# Fitting a minibinder to a Halobacteriales acyl-CoA thioesterase

The binder covered an exposed strand edge on an acyl-CoA thioesterase from Halobacteriales, along with the start of a neighboring helix. All structures and outcomes here were computed, and none was measured experimentally.

Target sequence: MPVGRNSAVSFEYTTTVEVRYTDIDTYGHVNNATYATYFEEARIDYLHDVVNCGEALLSGSESGTGMVIANLEVDYIQPVQISDSVAVAVRVPRLGEKSFPFEYEVRTEDGVAATGETTVVTYDRDTESSRPIPEDWRDAITKFEGL

Starting 71-residue minibinder: PRIKRPRAVINYDMDTKTVRLRLIVIYEDDDGVERELVLLDSEYLPVPDYNLFLDFLSEAQDEIMRQLAAL

Backbone model:
């Protein structure tokens, strides 16, 4: 029985996002600001499902470990229509000491609508400074991504 | 040169609470090599709270739309 194999880098995590009426501009296309919101929603889902920390980060803004966006890049490939189903593929291709990138693909029935990257820095809310990625986060991401 | 796609790059410096936007056009030169042309560089601007950061993102996306419409 043949075994399938990945020929190149692939995304192992995908989540569905809901296109809301408020996401749509007057021409019936997704407002471009919405892609950053789609990335954020997908990132939170990834953190919840893979790292089991997303809820604590969302609710515990006053102390503990958080994340700050240090960089956001978006490539705009084609518009998304209100009738499209939208999925966002997410991965973490590498881990630094205190930071790591998320990579994204916004996928529709018509193909890839956008790609992007956010670089996050892990942050100690009490000292208001960057900190090393918590070891349990590092371990979970490494296991899931095969790093 | 052939225009391929726009790219927005947003950098946030958490120590100084500043943000920088660059709007870039990815194009293919006459030799078929992809290159970048920077259309706009805001330089670092203060962003004292998250709502102002969201407003900055929204304004950046609107400017990207205007640039795309002009192509």
């Amino acid at each position: 029985m043949p075994v399938g194999r990945n020929s190149a880098v692939s995304f192992e995590y995908t989540t569905t996002v809901e296109v809301r009426y408020t996401d749509i501009d007057t021409y019936g296309h997704v407002n471009n600001a919405t892609y950053a919101t789609y990335f954020e929603e997908a990132r939170i889902d990834y953190l919840h499902d893979v790292v089991n920390c997303g809820e604590a980060l969302l609710s515990g803004s006053e102390s503990g470990t958080g994340m700050v966006i240090a960089n956001l890049e978006v490539d705009y490939i084609q518009p998304v229509q209100i009738s499209d189903s939208v999925a966002v593929a997410v991965r973490v291709p590498r881990l630094g000491e205190k930071s790591f990138p998320f990579e994204y693909e916004v996928r529709t029935e018509d193909g890839v609508a956008a790609t992007g990257e956010t670089t996050v820095v892990t942050y100690d809310r009490d000292t208001e400074s960057s900190r090393p990625i918590p070891e349990d986060w590092r371990d979970a991401i490494t296991k899931f991504e095969g790093l | 040169p052939r225009i391929k796609r726009p790219r927005a790059v947003i950098n946030y410096d958490m120590d100084t609470k500043t943000v920088r936007l660059r709007l870039i056009v990815i194009y293919e030169d006459d030799d078929g090599v992809e290159r970048e042309l920077v259309l706009l560089d805001s330089e670092y601007l203060p962003v004292p709270d998250y709502n102002l950061f969201l407003d900055f993102l929204s304004e950046a996306q609107d400017e990207i739309m205007r640039q795309l419409a002009a192509l």

Initially, binder P6, A8, I10 and Y12 paired through backbone hydrogen bonds with target Y76, V74, L72 and A70, respectively. Binder R5 and R7 formed salt bridges with target D75. From the binder's helix, Q61 reached target A33 and Y76, while M65 rested against target N32.

## Variant 1

Judged against the starting design, R to L at position 7, Y to V at position 12 and Q to W at position 61 conferred greatly diminished predicted binding. No reliable pose emerged. Possible causes included losing the R7 salt bridge, the Y12 ring against target V68 to A70, and the Q61 hydrogen bond to target Y76.

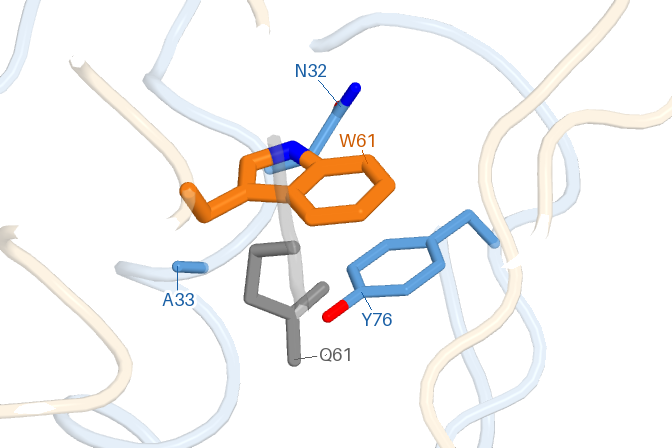
Q to W at position 61 near target N32, A33 and Y76, with the old side chain gray, the new one orange and target residues blue. Each close-up shows one of several predicted models, with close polar atoms joined by dashes; the text goes by what most predictions agree on, which may be fewer bonds.

## Variant 2

Status of A to L at position 8, I to V at position 10, L to A at position 52 and D to Q at position 55: predicted affinity improved greatly. Binder L8 kept its backbone pairing and added packing against target V74, suggesting that leucine covered this nonpolar surface better. Binder V10 added a backbone hydrogen bond to target N71, and binder L68 reached target Y76. Positions 52 and 55 made no lasting contact. All four mutations were carried forward.

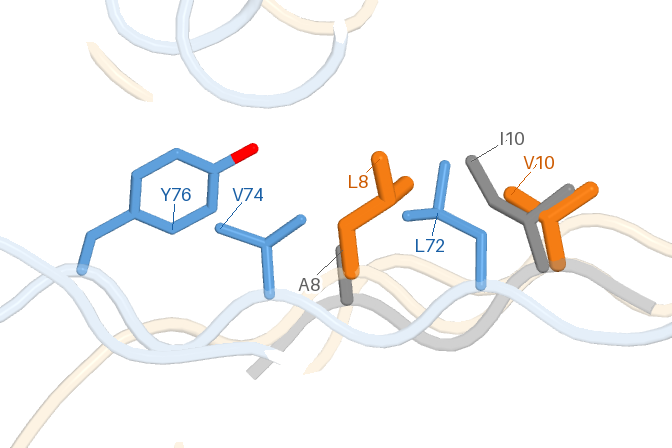
A to L at position 8 and I to V at position 10, beside target L72, V74 and Y76.

## Variant 3

With R to V at position 5, Q to L at position 61 and M to Q at position 65, the modelled grip was tighter. Binder Q65 hydrogen-bonded to both the side chain and backbone of target N32, chemistry suited to an amide. Binder L61 settled against target A33, and binder L57 against target L72. These gains apparently outweighed losing the position 5 salt bridge and the contact between binder L8 and target Y76. This became the best design so far.

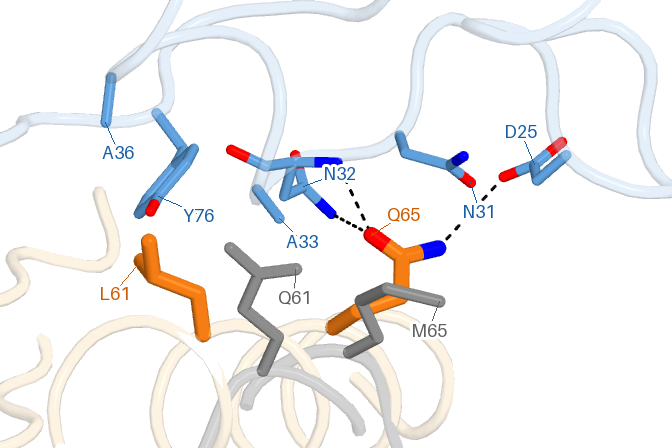
M to Q at position 65 and Q to L at position 61, near target N31, N32 and A33.

## Variant 4

The takeaway for F to G at position 53, S to A at position 58 and Q to M at position 65: predicted binding deteriorated sharply. Binder M65 lay against target Y76, giving up the hydrogen bonds to target N32, and binder Y50 lost its bond to the target I69 backbone. Glycine may also have destabilized the helix. The mutations were dropped.

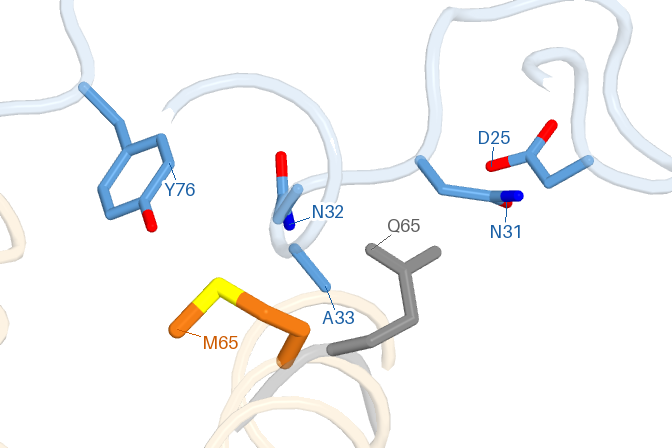
Q to M at position 65, with target N31, N32 and Y76.

## Variant 5

Against the best design so far, V to R at position 5, V to T at position 38 and Q to M at position 65 diminished predicted binding. The salt bridge to target D75 returned, but binder M65 only grazed target N32, and position 38 stayed out of contact. The bridge apparently could not offset the lost hydrogen bonds, and nothing was kept.

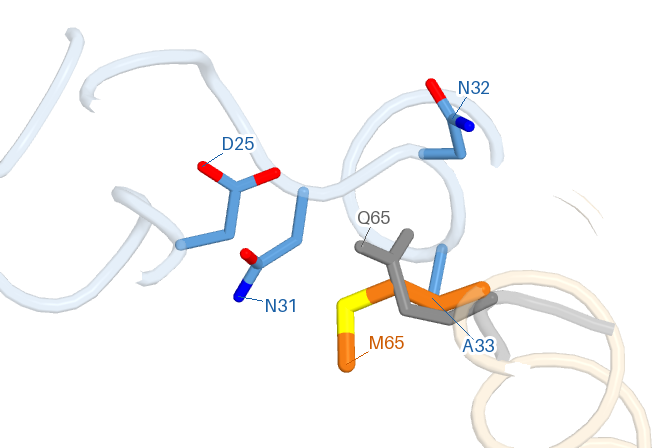
Q to M at position 65, beside target D25, N31, N32 and A33.

## Variant 6

Status of P to M at position 1, L to A at position 8, L to I at position 21 and A to L at position 52: predicted affinity fell steeply, and the variant was discarded. Of these positions, only 8 steadily touched the target. Alanine preserved backbone pairing with target V74 but lost the packing. Binder Y50 and Q65 also lost hydrogen bonds to the target backbone.

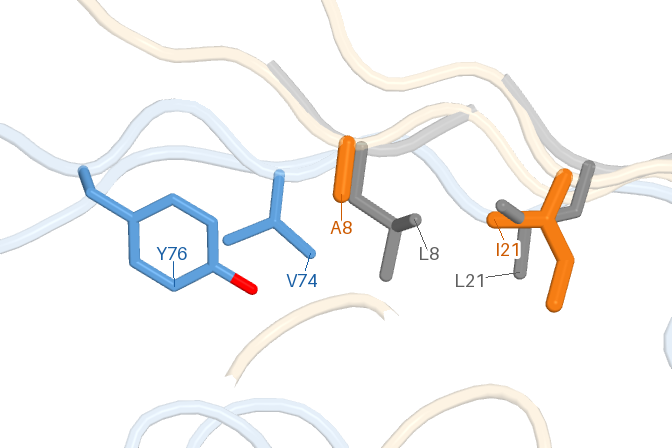
L to A at position 8 and L to I at position 21, with target V74 and Y76.

## Variant 7

With I to E at position 3, P to E at position 6, L to E at position 8 and F to W at position 53, the modelled grip was far looser. Binder E8 traded packing against target V74 for a hydrogen bond to target Y76, and binder L68 lost its contacts. Placing charge on a nonpolar patch probably cost more than binder W53 gained against target I69. None was retained.

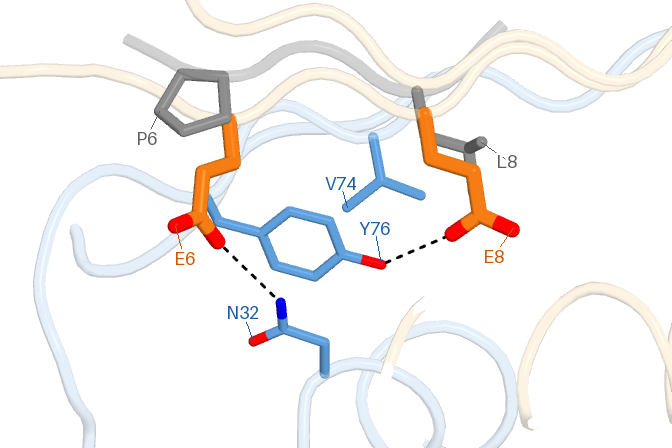
L to E at position 8 and P to E at position 6, near target N32, V74 and Y76.

## Variant 8

The takeaway for I to W at position 3, R to F at position 7, Y to I at position 12 and Q to T at position 65: predicted binding deteriorated severely. The variant could not be placed reliably and was set aside. Its contacts were unknown, although the mutations removed side chains that had bonded to target D75 and N32.

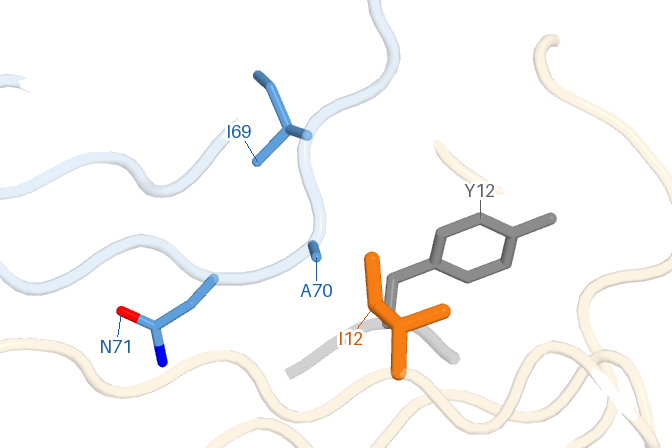
Y to I at position 12 near target I69, A70 and N71, with the variant laid onto the earlier pose.

## Variant 9

Against the best design so far, L to F at position 57, S to A at position 58 and D to A at position 62 conferred essentially no change in predicted binding. Binder F57 still met target L72 and also reached target A36, suggesting room for a larger nonpolar group. Positions 58 and 62 made no lasting contact. The earlier design stayed.

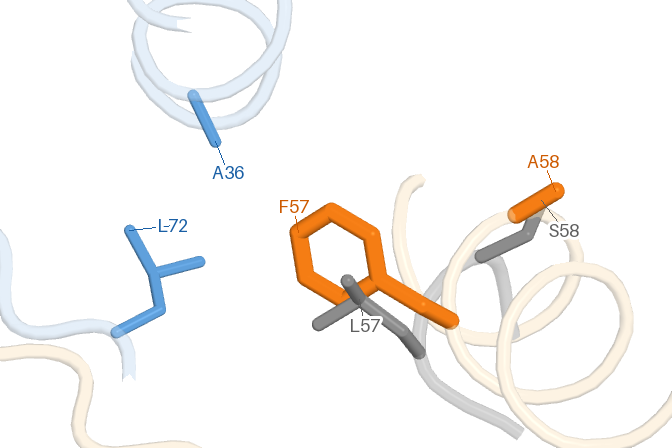
L to F at position 57 and S to A at position 58, with target A36 and L72.

## Variant 10

Status of V to I at position 10, L to Q at position 61, D to A at position 62 and Q to M at position 65: predicted affinity diminished. Binder I10 gained packing against target L72 as binder L57 lost it, and binder Q61 still met target A33. The missing hydrogen bonds to target N32 offered a plausible explanation. The set was dropped.

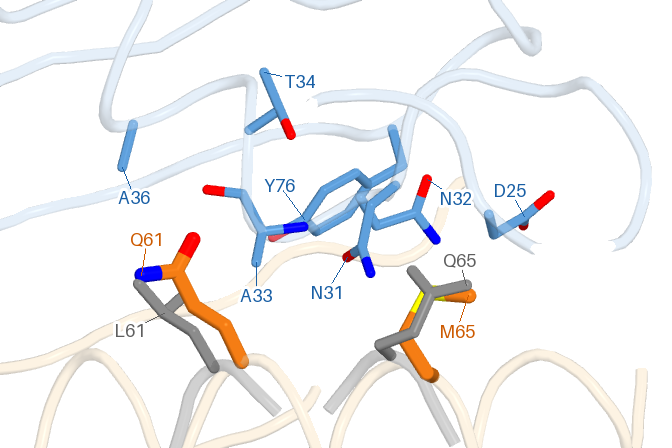
Q to M at position 65 and L to Q at position 61, near target N31, N32 and A33.

## Variant 11

With L to A at position 8, Y to I at position 50 and Q to M at position 65, the modelled grip was much looser. Binder I50 lacked the hydroxyl to bond with the target I69 backbone and also left target V68. The pose shifted, shedding packing against target V74, L72 and A33 and the bonds to target N32. Nothing carried forward.

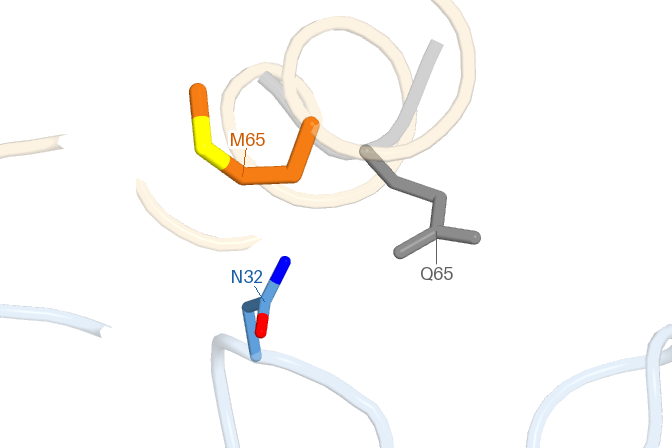
Q to M at position 65 beside target N32, with the old binder laid onto the new pose.

## Variant 12

The takeaway for I to V at position 3, P to M at position 6, R to H at position 7 and L to M at position 57: predicted binding deteriorated greatly. Binder M6 preserved its pairing, but H7, probably neutral, replaced the salt bridge to target D75 with a hydrogen bond. Binder M57 only brushed target I69 and L72. Either loss could have contributed, and the variant was discarded.

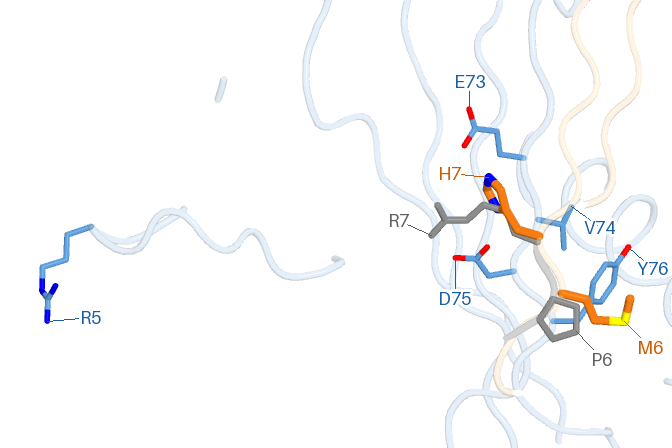
R to H at position 7 and P to M at position 6, near target E73, D75 and Y76.

## Variant 13

Against the best design so far, P to E at position 6, L to A at position 8, L to H at position 61 and Q to M at position 65 conferred much weaker predicted binding. Binder H61 reached target D25 and N31, and binder M65 met target H29. These contacts apparently did not replace those lost with target N32, A33 and V74. None was kept.

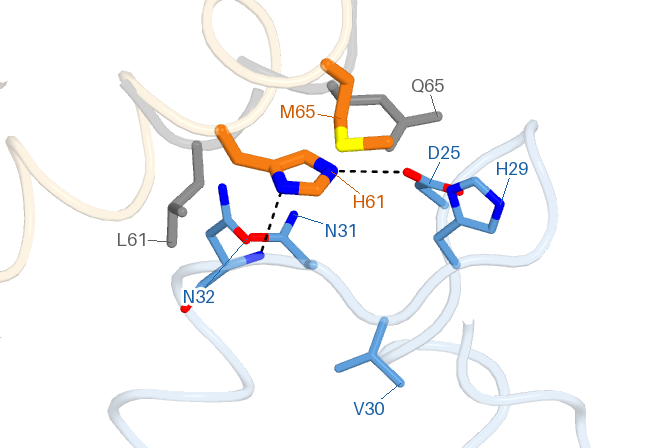
L to H at position 61 and Q to M at position 65 near target D25, H29 and N31, with the old binder laid onto the new pose.

## Variant 14

Status of I to K at position 3, L to H at position 61 and Q to M at position 65: predicted affinity diminished. Binder H61 took over hydrogen bonding to target N32 and also bonded to target D25. However, the pose shifted and binder Y50 lost its contacts, so the new bonds may have come at a cost elsewhere. The mutations were dropped.

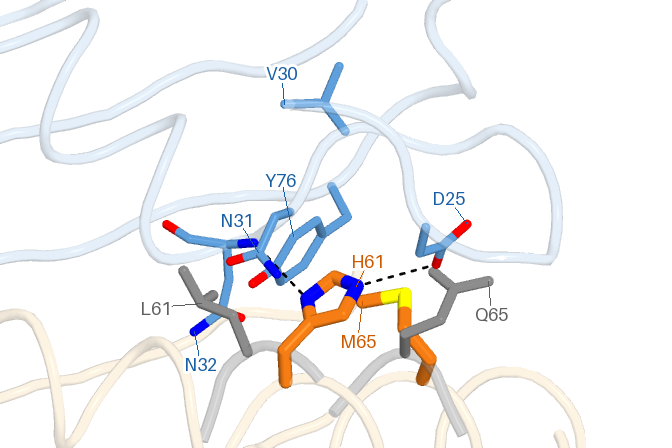
L to H at position 61 and Q to M at position 65 near target D25, N32 and Y76, with the old binder laid onto the new pose.

## Variant 15

With V to R at position 5, L to A at position 8 and Q to M at position 65, the modelled grip was looser. The restored salt bridge to target D75 seemed insufficient to cover the lost packing against target V74 and hydrogen bonds to target N32. The variant was not adopted.

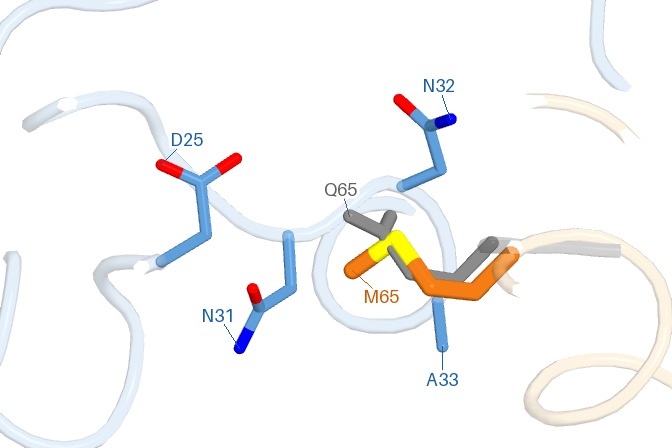
Q to M at position 65, near target D25, N31, N32 and A33.

## Variant 16

The takeaway for L to W at position 8, M to I at position 14 and Q to R at position 65: predicted binding deteriorated sharply. Binder W8 lost packing against target V74, binder I14 switched from target V121 to V68, and binder R65 merely skimmed target D25, N31 and N32. The larger side chains probably fitted poorly, and none of the mutations was kept.

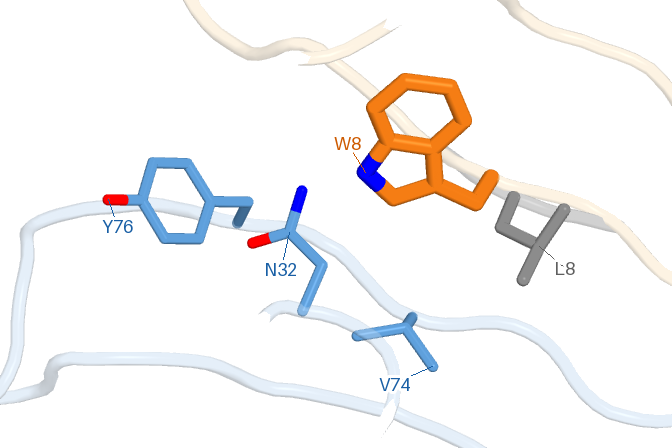
L to W at position 8, with target N32, V74 and Y76.

## What the predictions favored

Variant 3 was best overall, with far stronger predicted binding than the start. Its new residues were V5, L8, V10, A52, Q55, L61 and Q65.

Final sequence: PRIKVPRLVVNYDMDTKTVRLRLIVIYEDDDGVERELVLLDSEYLPVPDYNAFLQFLSEALDEIQRQLAAL

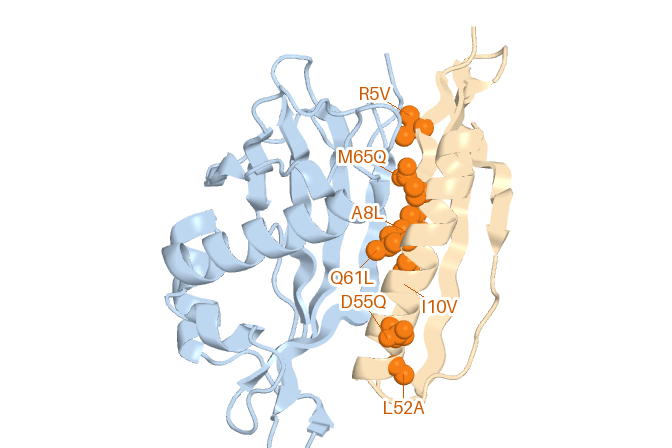
The final complex, with the target pale blue, the binder pale orange and side chains changed from the start as orange spheres.

Mutations always came in groups, so individual preferences remained inferences. The predictions favored a binder strand paired to the target edge through positions 6, 8, 10 and 12, with leucine at 8 against target V74 and arginine at 7 bridging to target D75. A salt bridge from position 5 appeared dispensable.

On the binder helix, they favored glutamine at 65 bonding to target N32, leucine at 61 against target A33, leucine or phenylalanine at 57 against target L72, and tyrosine at 50 bonding to the target I69 backbone. Binder L68 added packing against target N32 and Y76. The predictions argued against small, charged or oversized residues at position 8, and against giving up the charge at 7, the tyrosine at 12 or the amide at 65.